# Mutating a minibinder against Gloeobacter violaceus shikimate kinase

The target was shikimate kinase from Gloeobacter violaceus.

Target sequence: MLKGVSLYLVGMMGSGKSTVGRLLAEKLGYGFVDLDALIEQVSGKRVGEIFEREGEAVFRDLESRVLAEVSAYTRLVVATGGGVVLARRNWGYLHHGVVVWLDADIETLLGRVEHEPGTRPLLAGGDRHLRLVELLGERARLYAQADVRVSAAGLPPAVAEETLRCLAARLAEDSAP

Starting binder: MNEEDKIKILVALKMIGEGAEISAKSTKKAIKLLKILFGVEDEEELIEKIKDKLEIDEDGEIVIPNKYLYDLIKKYLESQ

Co-folded model of the target and the binder:
């Protein structure tokens, strides 16, 4: 179906990119990479530590440089950070593969973020609901530049199957006379 | 090892460990990675070092086997 073309999952934190991404990789016989985890491995620092001590701009530069290297590889499903879409140059790297937007509403995102503790620097402090609404409002138009949009409201296996169906439909549409 | 080279090496280690392959369209990145691993600047010198390890894939393209590349990366990192 994809002939080794990598998948890049974009979407808000809490949309299930890593969970769905692992399932997609298994179904496709692909490798799986979480870009934020890779950034931590390369830098030797946690994402929250980078934001706190070096700032968001330093993190975004490192993110772009790591993504550039990842984009040289095929047969991957890559779960990206929620802000990867902010830098224009990242879209050049993302389009080395097929970009999938896992689109979840605010209530779904909030429920999943509260269940998955851990470092999410852009949600630190304050009213998480309000912050999620603000971030999605800022980013939705960027996520909409993805090749495929898939509702992330269902359970991860159902979302993964729907993603494969949407990818197949898109590829059939692109090859139609 | 400078930061740019560190990113290339550690990303390559992870990608190849996950079974990924360097895209045929990314030949320059593959050459840069190998130059780091062998410590050579000259492409012709590099080719002499690896020519016995090159293989032909199903599409007739010349490739470096992932196992060989993975072992080179591991050996390089152990020497640092």
């Amino acid at each position: 179906m994809l002939k080794g073309v990598s998948l890049y999952l974009v979407g808000m934190m809490g949309s299930g990119k890593s969970t769905v991404g692992r399932l997609l990789a298994e179904k496709l016989g692909y490798g799986f990479v979480d870009l934020d985890a890779l950034i931590e491995q390369v830098s030797g620092k946690r994402v929250g530590e980078i934001f706190e001590r070096e700032g968001e701009a330093v993190f975004r530069d490192l993110e772009s440089r790591v993504l550039a290297e990842v984009s040289a590889y095929t047969r991957l499903v890559v779960a990206t950070g929620g802000g990867v879409v902010l830098a224009r140059r990242n879209w050049g790297y993302l389009h080395h593969g097929v970009v999938v937007w896992l689109d979840a509403d605010i209530e779904t995102l909030l429920g999943r973020v509260e269940h998955e503790p851990g470092t999410r620097p852009l949600l630190a402090g304050g009213d998480r609901h309000l912050r999620l609404v603000e971030l999605l409002g800022e980013r939705a138009r960027l996520y909409a530049q993805a090749d495929v949009r898939v509702s992330a409201a269902g359970l991860p296996p159902a979302v993964a199957e729907e993603t494969l169906r949407c990818l197949a439909a898109r590829l059939a549409e692109d090859s139609a006379p | 090892m400078n930061e740019e080279d560190k990113i290339k090496i550690l990303v390559a280690l992870k990608m190849i460990g996950e079974g990924a392959e360097i895209s045929a369209k990314s030949t320059k990145k593959a050459i840069k990675l190998l130059k780091i691993l062998f410590g050579v600047e000259d492409e012709e010198e590099l080719i002499e070092k690896i020519k016995d390890k090159l293989e032909i894939d199903e599409d007739g393209e010349i490739v470096i086997p992932n196992k060989y590349l993975y072992d080179l990366i591991k050996k390089y990192l152990e020497s640092q």

All structures and binding outcomes here were computed by a model rather than measured.

## Round 1: I7W

Ile7, on the binder's first helix, lay against target Val42, Arg65 and Val66. With tryptophan there, the design ranked lower, and the starting binder remained the template. Trp7 added target Leu62 and a hydrogen bond to the Val42 backbone, but binder Val11 lost target Leu38 and Val70. The large ring probably disturbed the seating of the helix.

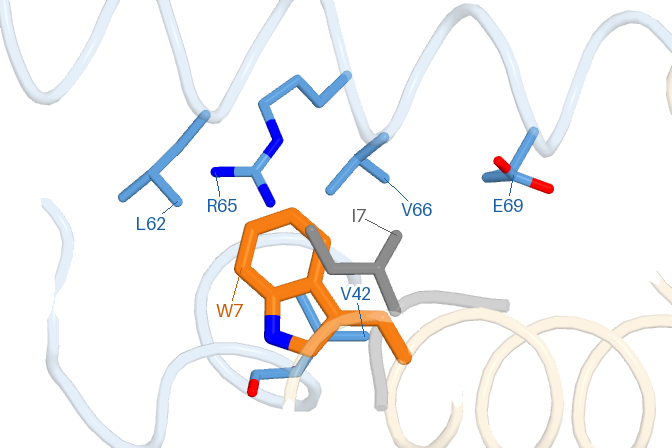
I7W with target Val42, Leu62, Arg65, Val66 and Glu69, showing the old side chain in gray, the new in orange and target residues in blue. Dashes in these pictures mark polar contacts in a single prediction; the text follows the consensus of the predictions, so the two can differ.

## Round 2: S23H

Ser23, in the loop after the binder's first helix, made a backbone-to-backbone hydrogen bond with target Ala72. Predicted affinity was lower with histidine. The bond survived and His23 reached target Thr74, while binder Glu3 lost its salt bridge to target Arg65. These contacts did not clearly explain the drop.

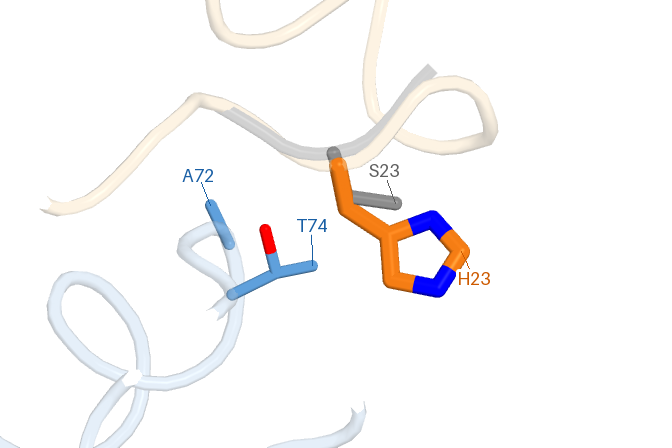
S23H beside target Ala72 and Thr74.

## Round 3: A12H, M15I, E18S

On the binder's first helix, Ala12 grazed target Tyr73, Met15 contacted target Val33, Val70, Tyr73 and Leu76, and Glu18 hydrogen-bonded to the target's Phe32 backbone. The mutant was far less likely to bind, by the model. It could not be placed reliably, so no single mutation could be blamed.

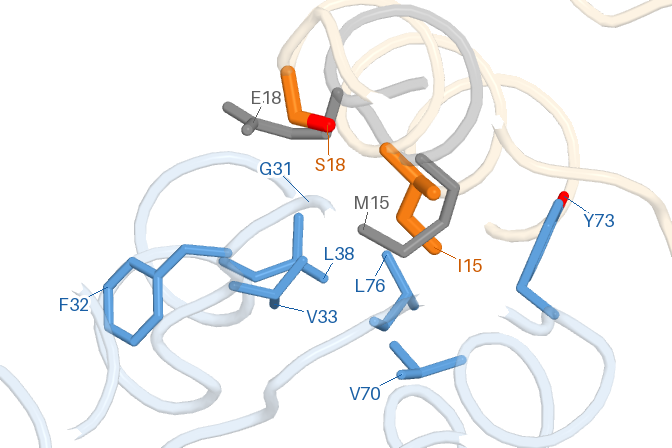
M15I and E18S near target Phe32, Val33, Val70, Tyr73 and Leu76.

## Round 4: M15A, A20G, E21Q

Binder Met15 and loop residue Ala20 both rested on target Tyr73 and Leu76, while binder Glu21 bonded through its backbone to target Thr74 and leaned on Arg75. This design ranked far higher and became the template.

Ala15 retained only Tyr73, Gly20 made little contact, and Gln21 kept the glutamate's interactions. Binder Lys6, Ile7 and Val11 gained packing against target Val42, Glu69 and Tyr73, respectively. Smaller side chains may have let the helix and loop settle more comfortably, though no mutation was tested alone.

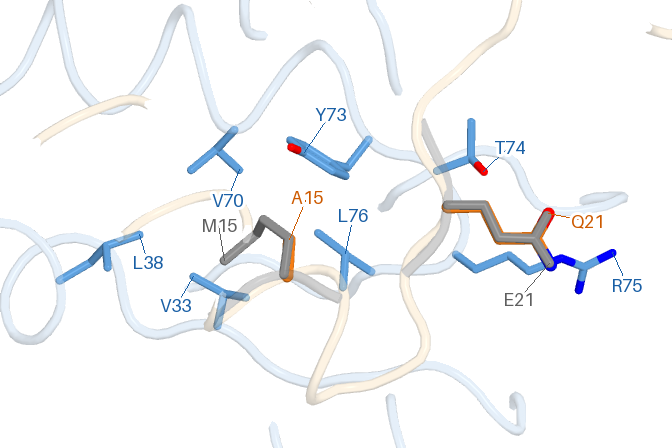
E21Q and M15A with target Val33, Val70, Tyr73, Thr74, Arg75 and Leu76.

## Round 5: K6S, V11F, I22F

Binder Lys6 bonded to the target's Val42 backbone, Val11 sat among target Leu38, Glu69, Val70 and Tyr73, and Ile22 touched that same tyrosine. The mutant was predicted to bind far more weakly, in a different pose. Ser6 bonded to target Glu69, Phe11 had no stable partner, and Phe22 met target Tyr73, Arg75 and Leu76. Possibly the valine's site could not hold a ring, but the other mutations may have contributed.

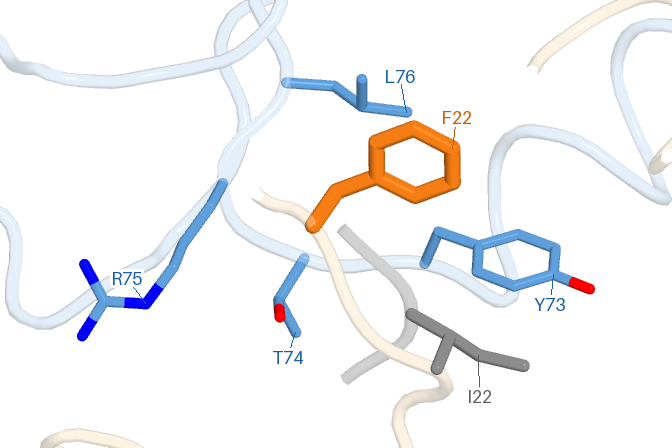
I22F with target Tyr73, Thr74, Arg75 and Leu76, the old binder overlaid on the new pose.

## Round 6: K8M, E18Q, S26G

Binder Lys8 formed a salt bridge with target Glu69, Glu18 contacted target Gly31 and Phe32, and loop residue Ser26 touched target Ala72. The design ranked about the same, and the template stayed. Met8 still packed against Glu69, Gln18 kept the hydrogen bond to the Phe32 backbone, and Gly26 lost contact. Neither original charge appeared essential.

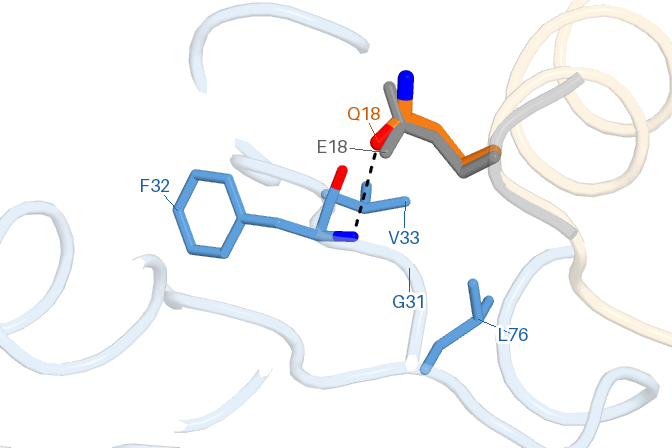
E18Q with target Gly31, Phe32, Val33 and Leu76.

## Round 7: E3K

Glu3, at the start of the binder's first helix, paired with target Arg65. Reversing its charge left predicted affinity essentially unchanged, and the mutation was not kept. The lysine only brushed Arg65, suggesting that the salt bridge added little, as is common where water competes for charges.

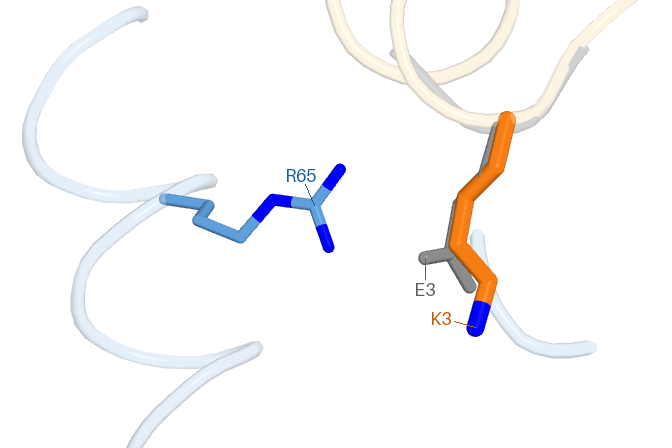
E3K opposite target Arg65.

## Round 8: K8N

Binder Lys8 both packed and paired with target Glu69. The asparagine version was about as likely to bind, by the model, and was set aside. Asn8 kept the packing without the salt bridge, again implying a dispensable charge.

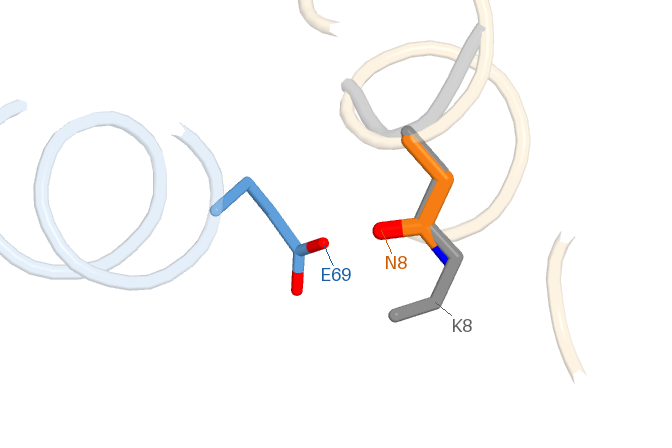
K8N next to target Glu69.

## Round 9: Q21A

Binder Gln21 held target Thr74 through its backbone and lay along target Arg75. Alanine ranked lower. The hydrogen bonds remained, but the Arg75 contact disappeared, as did binder Lys8's packing against target Glu69. A longer side chain probably helped seat the loop.

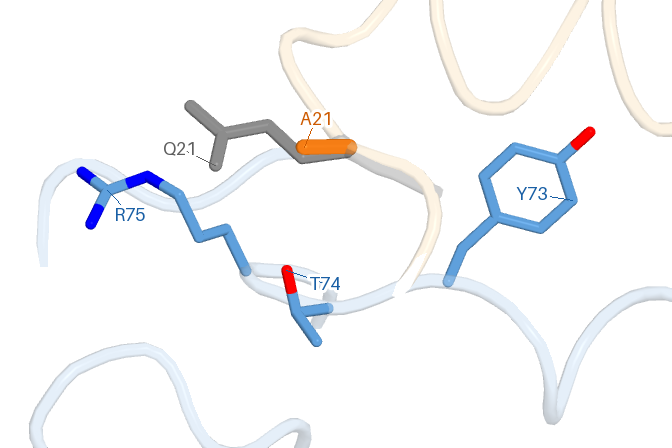
Q21A with target Tyr73, Thr74 and Arg75.

## Round 10: L10W

Leu10, on the binder's first helix, touched target Val42. Predicted affinity hardly moved with tryptophan, so leucine stayed. Trp10 reached target Gln41 as well, while binder Lys6 lost its hold on Val42. Gains and losses may have cancelled.

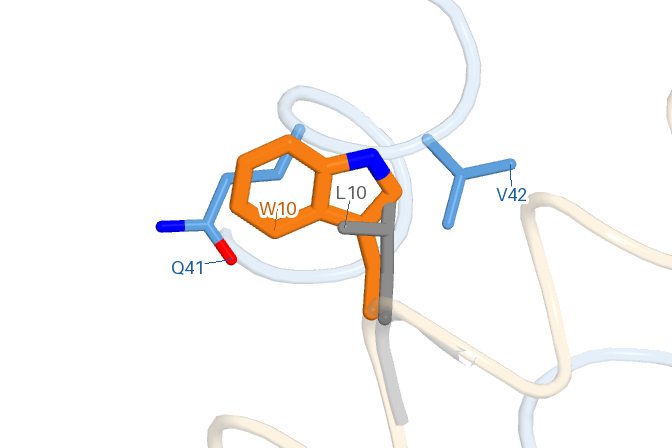
L10W against target Gln41 and Val42.

## Round 11: D57N, E61D, I62V

Asp57, Glu61 and Ile62 sat on the binder's strands, without lasting target contact. The mutant ranked slightly higher and became the template. The new residues stayed off the target too, so contacts did not explain the small gain.

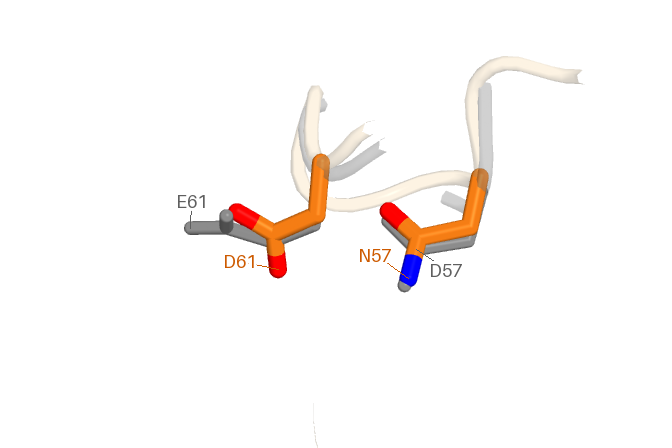
D57N and E61D, with no target residue near enough to draw.

## Round 12: E3D, E18K, L33F

Binder Glu3 paired with target Arg65, Glu18 bonded to the target's Phe32 backbone, and Leu33, on the binder's second helix, skimmed target Tyr73. This combination was predicted to bind more weakly. Asp3 and Phe33 behaved like their predecessors, but Lys18 lost the hydrogen bond, and binder Ser23 lost its backbone bond to target Ala72. E18K was the likeliest cause, although it was not isolated.

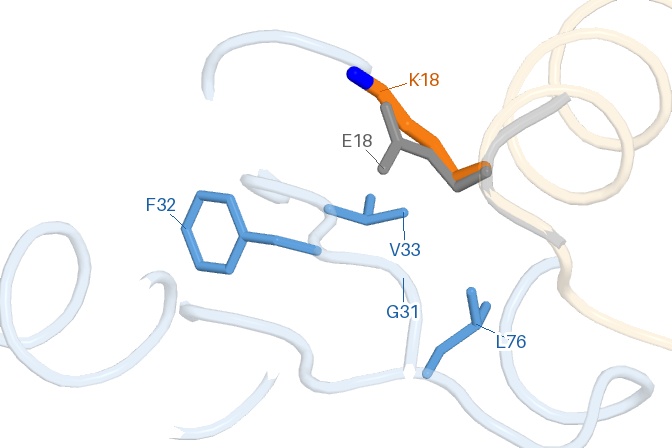
E18K near target Gly31, Phe32, Val33 and Leu76.

## Round 13: I16V

Ile16, on the binder's first helix, pressed against target Tyr73. Predicted affinity was slightly higher with valine, which entered the template. Val16 scarcely reached the tyrosine, and binder Asp59 gained a salt bridge to target Arg75. Less bulk beside Tyr73 may have eased the fit.

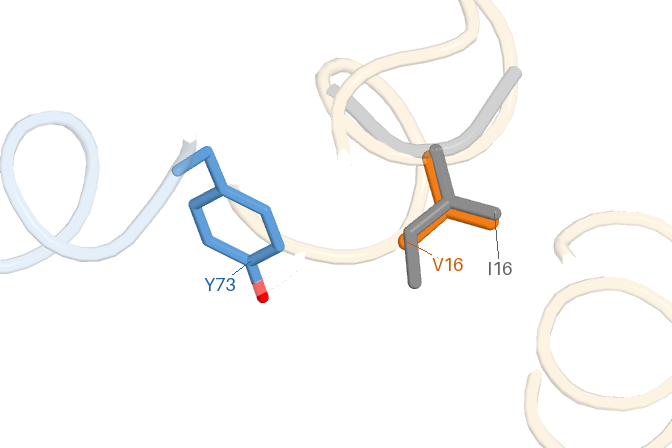
I16V beside target Tyr73.

## Round 14: K25S, S26A, F38L

Binder Ser26 touched target Ala72, whereas its loop neighbour Lys25 and second-helix Phe38 had no regular target partner. The ranking was about level, and the template stood. Ala26 kept the contact, and the other two stayed clear. Binder Gln21 and Asp59 lost interactions with target Arg75, suggesting that the arginine contact alone did not explain the Q21A result.

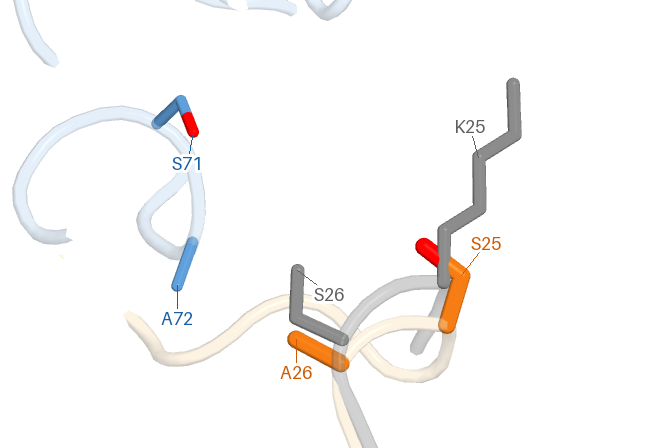
S26A and K25S near target Ser71 and Ala72.

## Round 15: E18Q, E58D, D59N

Binder Glu18 engaged target Gly31 and Phe32. In the loop between the binder's strands, Glu58 grazed target Arg75, while Asp59 paired with it and touched target Lys3. The mutant was predicted to bind about as tightly and was not adopted. Gln18 preserved its contacts, Asp58 had none that persisted, and Asn59 bonded to the target's Lys3 backbone. The Arg75 salt bridge seemed replaceable.

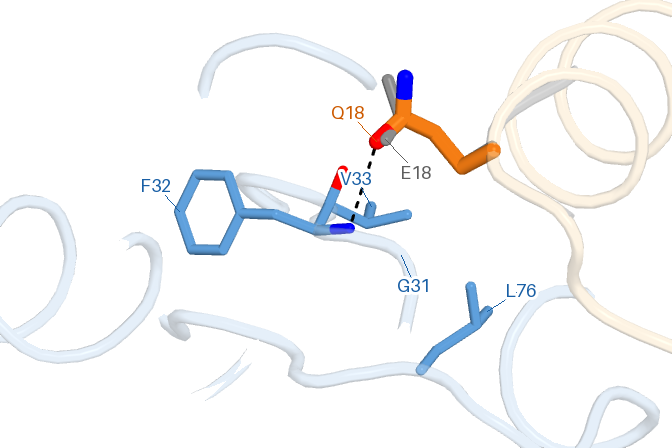
E18Q alongside target Gly31, Phe32, Val33 and Leu76.

## Round 16: E3I, V11I, K29R

Binder Glu3 paired with target Arg65, and Val11 nestled against target Leu38, Glu69 and Val70. Lys29, on the binder's second helix, paired with target Glu69 and touched Ala72. The design ranked lower. Ile3 lost the salt bridge, Ile11 added target Val66, and Arg29 added target Ala68. Crowding at position 11 would fit the earlier V11F result, but neither mutation was tested alone.

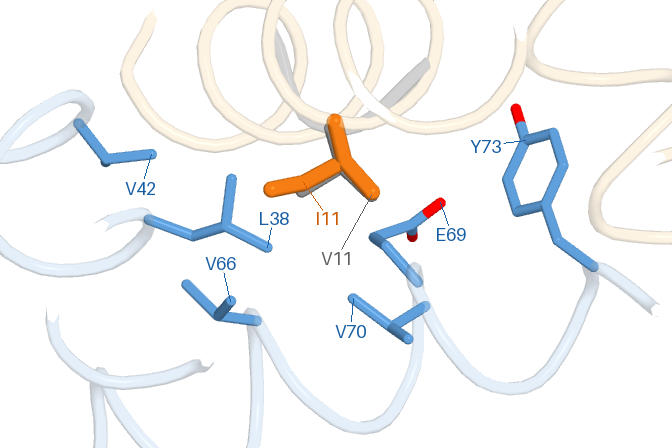
V11I among target Leu38, Val42, Val66, Glu69, Val70 and Tyr73.

## Round 17: E58K

Binder Glu58 lay just within reach of target Arg75. Lysine ranked about equally and was not carried forward. Lys58 made no persistent contact, so charge probably mattered little at this peripheral site.

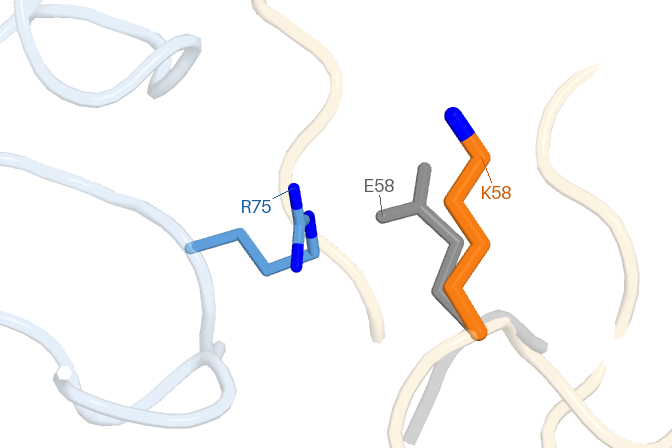
E58K near target Arg75.

## Round 18: G20S, Q21D, S23Q

In the binder's loop, Gly20 lightly touched the target, Gln21 engaged target Thr74 and Arg75, and Ser23 bonded to target Ala72. Predicted affinity was far lower. Ser20 packed against target Tyr73 and Leu76 and bonded to Thr74, Asp21 lost Arg75, and Gln23 added target Ser71 and Thr74. Binder Val11 and Glu18 lost packing against target Leu38 and Phe32, respectively, so the bulkier loop may have displaced the helix.

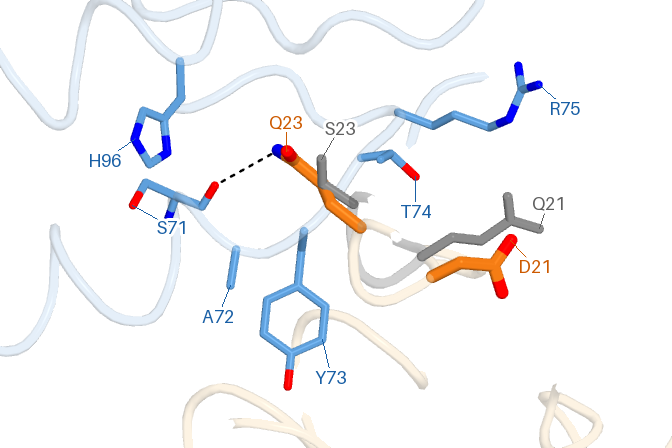
Q21D and S23Q with target Ser71, Ala72, Tyr73, Thr74 and Arg75.

## Round 19: K14L, G20Q, Q21T

Lys14, on the binder's first helix, rested on target Leu38, while binder Gly20 and Gln21 lay along target Thr74. By the model, this mutant was far less likely to bind. No dependable pose emerged, leaving the cause open, though replacing Gly20 had again accompanied a large drop.

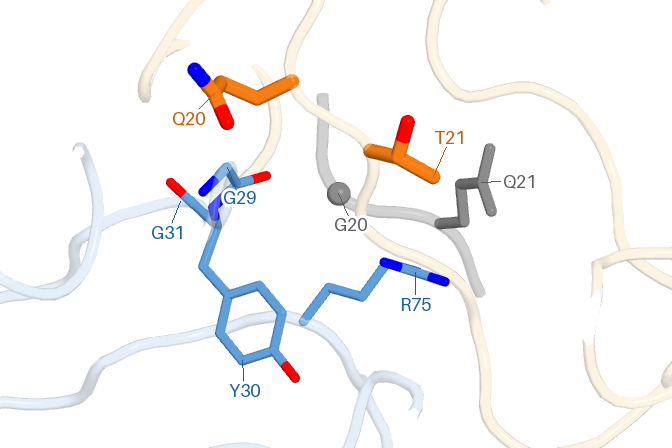
Q21T and G20Q with target Gly29, Tyr30, Gly31 and Arg75, the old binder overlaid on the new pose.

## The final design

The best design was the round 13 template, carrying M15A, I16V, A20G, E21Q, D57N, E61D and I62V. It ranked far higher than the starting binder, with a confidently predicted interface.

Final binder: MNEEDKIKILVALKAVGEGGQISAKSTKKAIKLLKILFGVEDEEELIEKIKDKLEINEDGDVVIPNKYLYDLIKKYLESQ

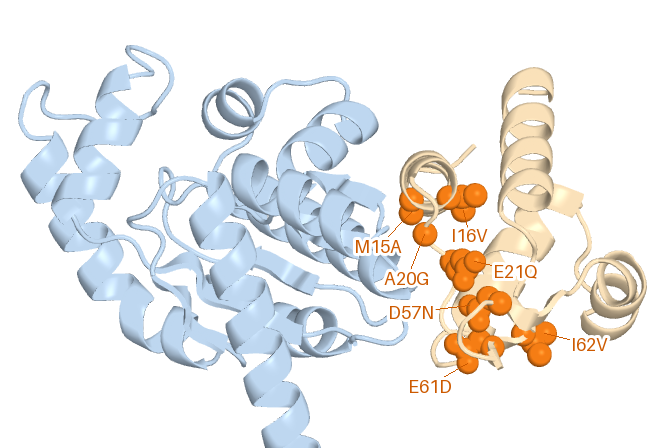
The final complex, with the target pale blue, the binder pale orange and side chains that differ from the start as orange spheres.

## What this target wants from a binder

The predictions favored a first helix with modest hydrophobic side chains, Ile7 and Val11, against the target patch formed by Leu38, Val42, Val66 and Val70. Near target Tyr73 they favored small binder residues: Ala15, Val16 and Gly20. At binder position 18, either glutamate or glutamine could supply the hydrogen bond to the target's Phe32 backbone.

In the binder's loop, the favored designs used the backbones of Gln21 and Ser23 to bond with target Thr74 and Ala72, with Ile22 against target Tyr73. A long polar side chain suited position 21, and a small one suited position 23. Salt bridges from binder positions 3, 8 and 59 each appeared optional, while removing the charge of binder Lys29 went untested.

The predictions argued against enlarging binder positions 7 and 23 or trimming 21 to alanine. Combined mutations also cautioned against bulk at 11 and 20, and against lysine or serine at 18. Extra contacts from larger side chains often came with lower predicted affinity, so the safer aim was a helix and loop that could both sit on the target without crowding.